Side-chain replacements in a minibinder against a PIN family toxin

The target was a bacterial protein, a putative toxin-antitoxin system toxin component of the PIN family.

Target sequence: MGQKKIIRVVLDTNVVVSALLFGGTPGELVFWWKKRRIIPLLSKEILDDYLRVLAYPKFELTKEEILFLITREILPWFEVVENITDKTSYVPEDPEDDKFLRCAVSGKADYLVSGDQHLLKLSAPPVPVLSVQEFLRRLKEKS

Starting binder sequence: MTKKQREYIKKLRQYLKRGRKAFKEFEERKARGDKIEDPEDAEEVGGVLLESIEAIVEKMEEMDEEELRKAVAVLNVLVSILEDLMRR

Folding the sequences together gives this model.
Amino acid sequence: MGQKKIIRVVLDTNVVVSALLFGGTPGELVFWWKKRRIIPLLSKEILDDYLRVLAYPKFELTKEEILFLITREILPWFEVVENITDKTSYVPEDPEDDKFLRCAVSGKADYLVSGDQHLLKLSAPPVPVLSVQEFLRRLKEKS
Amino acid sequence: MTKKQREYIKKLRQYLKRGRKAFKEFEERKARGDKIEDPEDAEEVGGVLLESIEAIVEKMEEMDEEELRKAVAVLNVLVSILEDLMRR
């Protein structure tokens, strides 16, 4: 009997980049997804955004390091949400954030995790939006 | 190997062919002097995408049916991103 539901979550770009490159509190998320205790979701638009940001010169990542992150740290653990037709404008102040909510709705995510105040303060989000610290707190209480 | 596994492997090979074609066409446009938005950035990111696609396909003979199904979904996304980038 499948008693425990594995939590499905969308992670915004800064959360994933921080988790992979800088560790700290967001770095705990890598443990959770590699142990398959959560299922992070991505879409074409989200993966494109991860690639774009990882390539920023300030992170000083080589082509080989970016390839390692994509093929070993992200794609084996994340679930691809395909055929997202949702065109809803969830974040008029920052339309670039719509992709996270569209993926969360289409992929039936339990949460969106972000440190962005525009996302955290949405008045009627289609899925609960949590900070990294709050999300980790909930995971530890449910384990 | 099951019939479904052979079908997925065929799809992976088709995605690889599409990705290589898109990158080659970009290189040809660049070589003939076409106007391309941020061509060095597109080439670098496109190269990472193509290498990722190649790495996945290289391991396909070692994958079970579920791994192959997931790889097809991943390549669909990666090739779509690569094609969009290479058409700049």

All structures and changes in binding described here were predicted by computation, and none was measured.

The first trial, L78F in the binder's third helix, was predicted to strongly disfavor binding. Leu78 had rested against target Leu47, whereas the phenylalanine variant could not be placed on the target with confidence. A rigid aromatic ring probably needed more room than this site offered. The starting design remained the baseline.

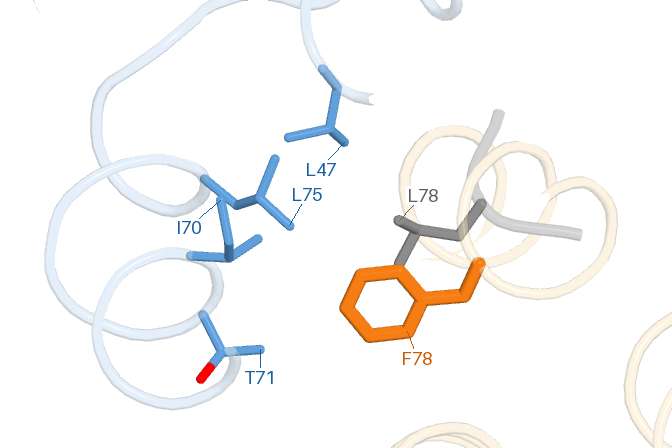
L78F is shown with target Leu47, Ile70, Thr71 and Leu75, with the old side chain in gray, the new one in orange and target residues in blue. Only one of the repeated predictions is pictured each time, with dashes for its possible hydrogen bonds; the text follows the consensus of the predictions, so the two can differ.

The predictions classed S52W, in the second helix, as affinity-reducing. Binder Ser52 only grazed target Leu67, Ile70 and Thr71, and tryptophan there gave no reliable model of the complex. Light contact from a small residue need not imply a cavity beside it, and the indole may simply have been too large. The serine stayed.

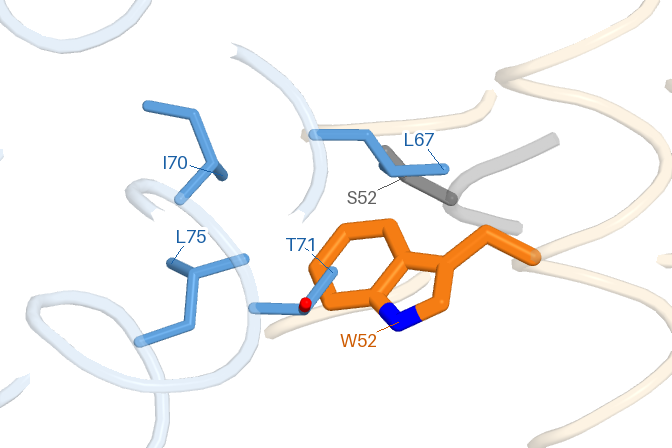
S52W is shown with target Leu67, Ile70, Thr71 and Leu75.

At the same position, S52K likely disfavored complex formation, and by a large computed margin. Again no dependable binding arrangement emerged. Lysine is more flexible than tryptophan, but it is still much longer than serine and would bring a charge to a mostly nonpolar patch. The two results suggested limited space, perhaps with an added cost for burying charge, and the baseline was unchanged.

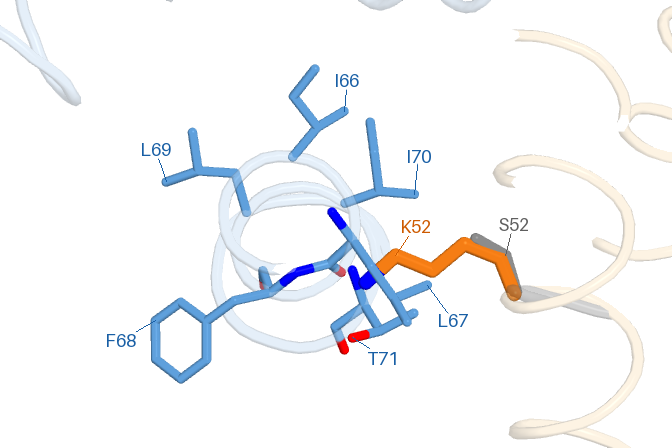
S52K is laid onto the baseline's pose, beside target residues Ile66 through Thr71.

Under V45I, the predicted affinity of the binder moved sharply upward. Val45, on the second helix, had made no consistent contact, but isoleucine reached target Ala55. Elsewhere, binder Ser80 gained a hydrogen bond to target Lys44. One extra carbon apparently closed a small gap while preserving the branched, nonpolar character of the side chain. This variant became the baseline.

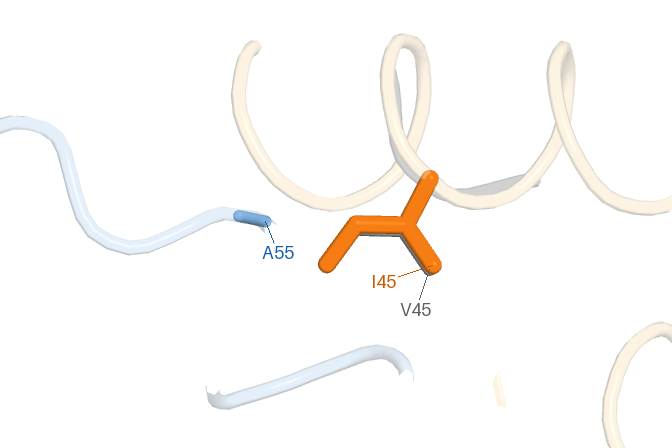
V45I is shown with target Ala55.

The next trial examined A73F, and modelled binding was greatly diminished by it. Ala73, on the binder's third helix, had fitted against the target loop residues Val80 and Glu82. With phenylalanine, the binder's placement became uncertain. Where a methyl group already met the target, a ring plausibly held the two surfaces apart, and the replacement was dropped.

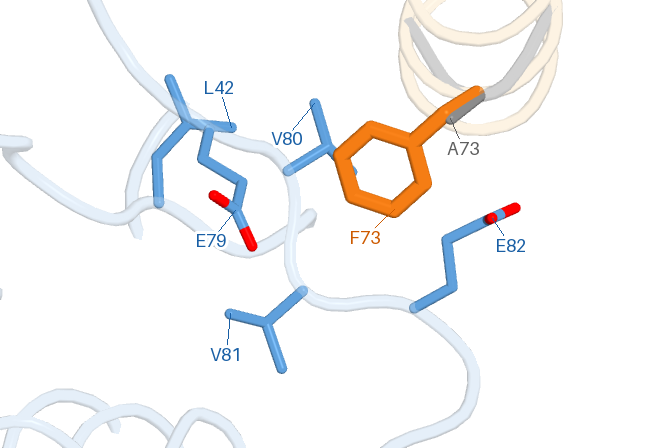
A73F is superimposed on the baseline's pose, with target Leu42 and Glu79 through Glu82.

With A55M, computed affinity for the target went up substantially. Binder Ala55, on the second helix, had lacked any lasting contact, while methionine lay against target Leu67 and Thr71. Its long, flexible, nonpolar side chain seemed well suited to spanning these residues, a helical turn apart. The hydrogen bond from binder Asn76 to target Glu82 was lost, but any cost was outweighed. A55M was carried forward alongside V45I.

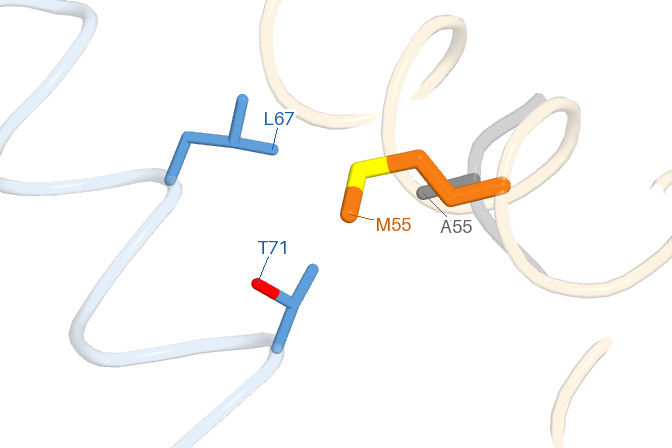
A55M is shown with target Leu67 and Thr71.

N76H, in the binder's third helix, had an essentially neutral influence on predicted binding. Asn76 by now only brushed target Glu82, and histidine restored a hydrogen bond to it. Such bonds often yield little because both partners must give up bonds to water, which may have been the case here. The baseline kept its asparagine.

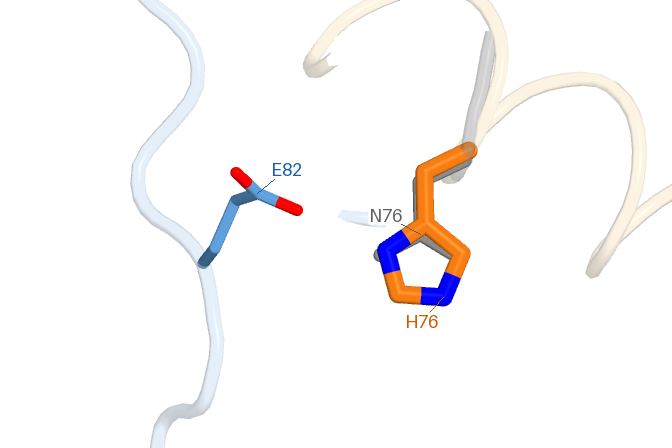
N76H is shown with target Glu82.

E44L came out of the calculations as affinity-enhancing. Glu44, on the binder's second helix, had made only glancing contact with target Lys63, whereas leucine settled against it. Binder Ile45 also gained contact with target Leu51, and binder Glu51 with target Lys63. Lysine has a long hydrocarbon stem beneath its charge, so a nonpolar neighbor can suit it. The benefit may have come from that packing, from the closer fit nearby, or from both. E44L joined the baseline.

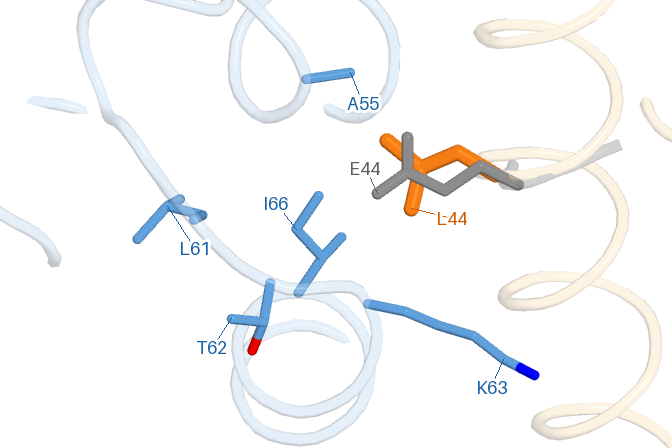
E44L is shown with target Lys63 and nearby Ala55, Leu61, Thr62 and Ile66.

S80M likely left complex formation unaffected, according to the models. Ser80, on the binder's third helix, had both touched target Lys44 and hydrogen-bonded to it, and methionine retained only the packing. Its larger nonpolar surface may have made up for the missing bond. The replacement was not kept.

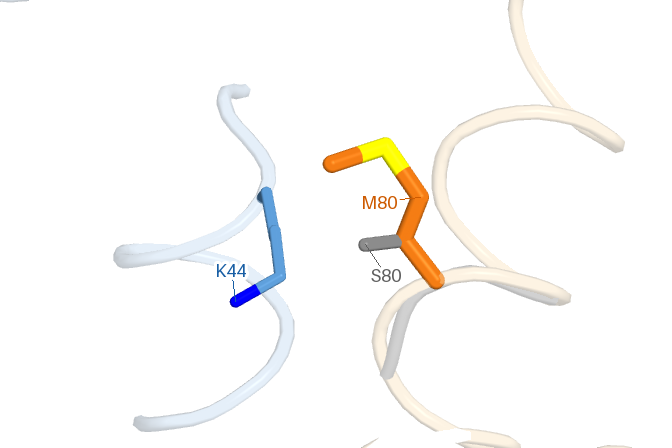
S80M is shown with target Lys44.

Under G47S, the binder's predicted affinity scarcely moved. Glycine and serine at this second-helix position both just skimmed target Lys63, so the added hydroxyl found no firm partner on the target. Binder Glu51 lost its packing against that lysine at no evident cost, and the baseline retained Gly47.

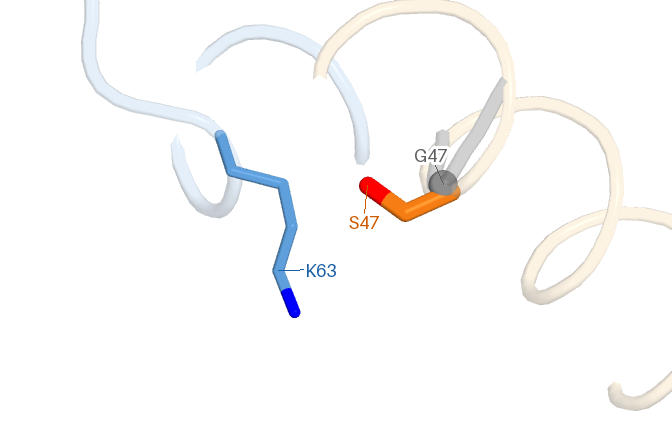
G47S is shown with target Lys63.

With E51D, expected affinity for the target held steady. Binder Glu51, on the second helix, had lain against target Lys63 and Leu67 and formed a salt bridge with the lysine. The shorter aspartate kept the salt bridge and the Leu67 contact but gave up the packing on Lys63, while binder Leu44 picked up target Ile66. Either acid appeared adequate, and glutamate stayed.

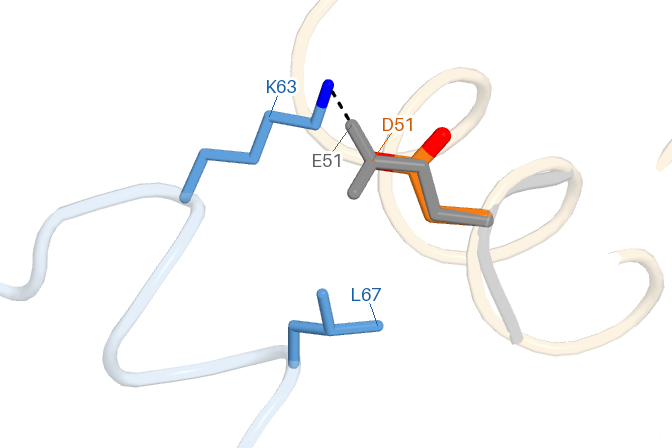
E51D is shown with target Lys63 and Leu67.

P39E was examined next, and computed binding was essentially unaffected by it. Neither proline nor glutamate at this position, early in the binder's second helix, made a persistent contact with the target. Binder Leu44 again gained contact with target Ile66 without a clear benefit. Position 39 probably lay too far from the interface for the added charge to matter, and the baseline stood.

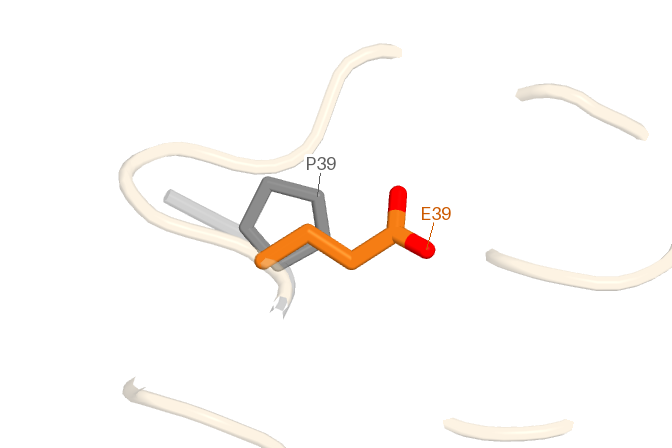
P39E is shown with no target residue near enough to be drawn.

V48M, within the binding face of the second helix, was predicted to disfavor binding heavily. Binder Val48 had nestled among target Lys63, Ile66 and Leu67, and methionine kept only the first two. The disturbance spread: binder Ile45 lost target Leu51 and Ala55, and binder Glu51 no longer packed against target Lys63. Binder Lys70 also came close to the similarly charged target Arg36, although binder Asn76 regained its hydrogen bond to target Glu82. The longer side chain seemed to have shifted the binder out of a snug fit, and valine was retained.

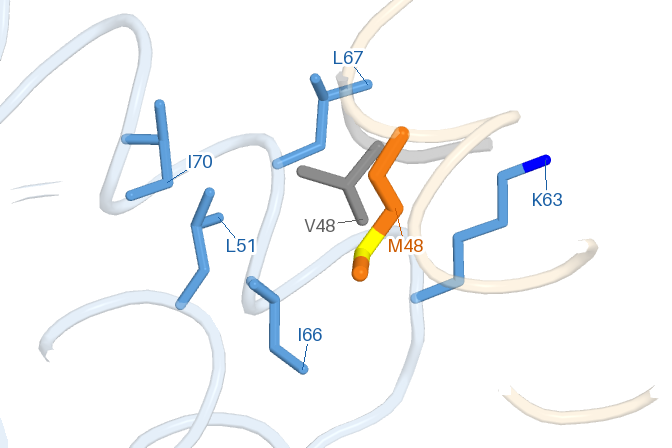
V48M is shown with target Leu51, Lys63, Ile66, Leu67 and Ile70.

L44K likely made little difference to complex formation in the predictions. Like the leucine, the binder's new lysine lay against target Lys63, and it added contact with target Thr62 and a hydrogen bond to the backbone of target Leu61. Binder Glu51 meanwhile lost its packing on Lys63. Since leucine and lysine fared alike, and leucine had outdone glutamate, hydrocarbon surface may have mattered more here than an opposite charge. Leucine remained in the baseline.

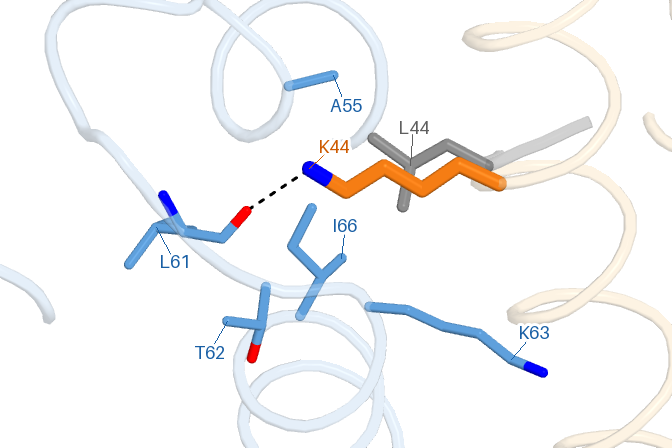
L44K is shown with target Ala55, Leu61, Thr62, Lys63 and Ile66.

Under V74L, the modelled affinity of the binder stayed about where it was. Val74, on the third helix, had contacted target Leu75, and leucine reached both that residue and target Val80. However, binder Val48 lost its contact with target Lys63, so gain and loss may have cancelled. The replacement was tolerated but not carried forward.

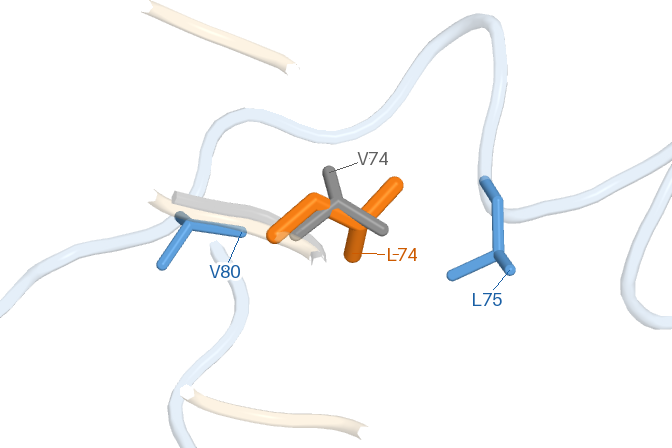
V74L is shown with target Leu75 and Val80.

With I56V, predicted affinity for the target held roughly level. Binder Ile56, on the second helix, had been at the edge of contact with target Leu75, and the shorter valine made no regular contact at all. That marginal interaction presumably contributed little, and the baseline was left as it was.

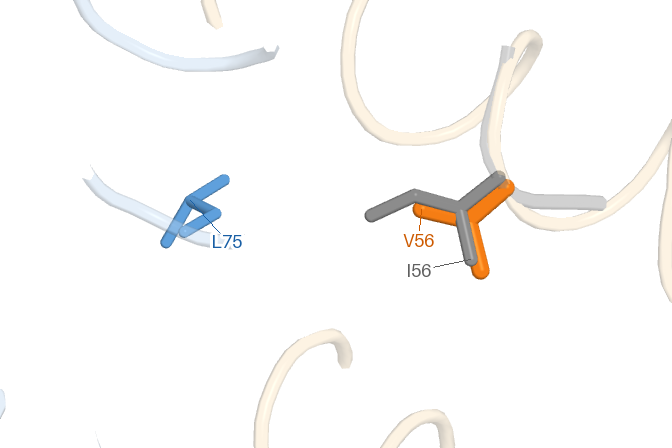
I56V is shown with target Leu75.

The best design overall was E44L+V45I+A55M, with all three replacements on the second helix. It ranked far above the start in predicted binding, and its interface was modelled with confidence.

Final binder sequence: MTKKQREYIKKLRQYLKRGRKAFKEFEERKARGDKIEDPEDAELIGGVLLESIEMIVEKMEEMDEEELRKAVAVLNVLVSILEDLMRR

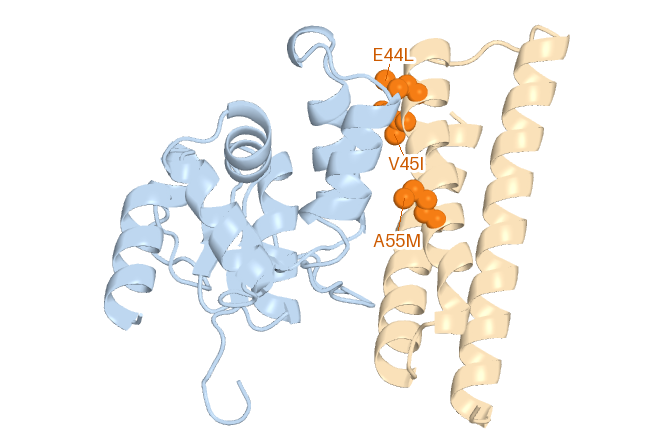
The whole final complex is shown with the target in pale blue, the binder in pale orange and the side chains of E44L+V45I+A55M as orange spheres.

For this target, the predictions favored a largely aliphatic face spread over two binder helices. On the second helix, they preferred isoleucine at 45 against target Leu51 and Ala55, methionine at 55 against target Leu67 and Thr71, and leucine or lysine at 44 beside target Lys63. Between these, the compact Val48 fitted among target Lys63, Ile66 and Leu67, binder Leu49 met target Leu51, and either acid at 51 paired with target Lys63.

On the third helix, the favored design kept a small alanine at 73 against target Val80 and Glu82, with Val74 and Leu78 both ending up against target Leu75. Binder Val77 and Ile81 covered target Lys44 and Leu47, while binder Ser80 and Asp84 gave that lysine a hydrogen bond and a salt bridge. Positions 49, 77, 81 and 84 were never varied, so their roles rested on modelled contacts alone.

The predictions argued against phenylalanine at binder positions 73 and 78, tryptophan or lysine at 52, and methionine at 48, and they gave no clear reward for the hydrogen bonds added at 44 and 76. What they favored was extending nonpolar side chains that fell short of the target, while avoiding extra bulk where the fit was already close.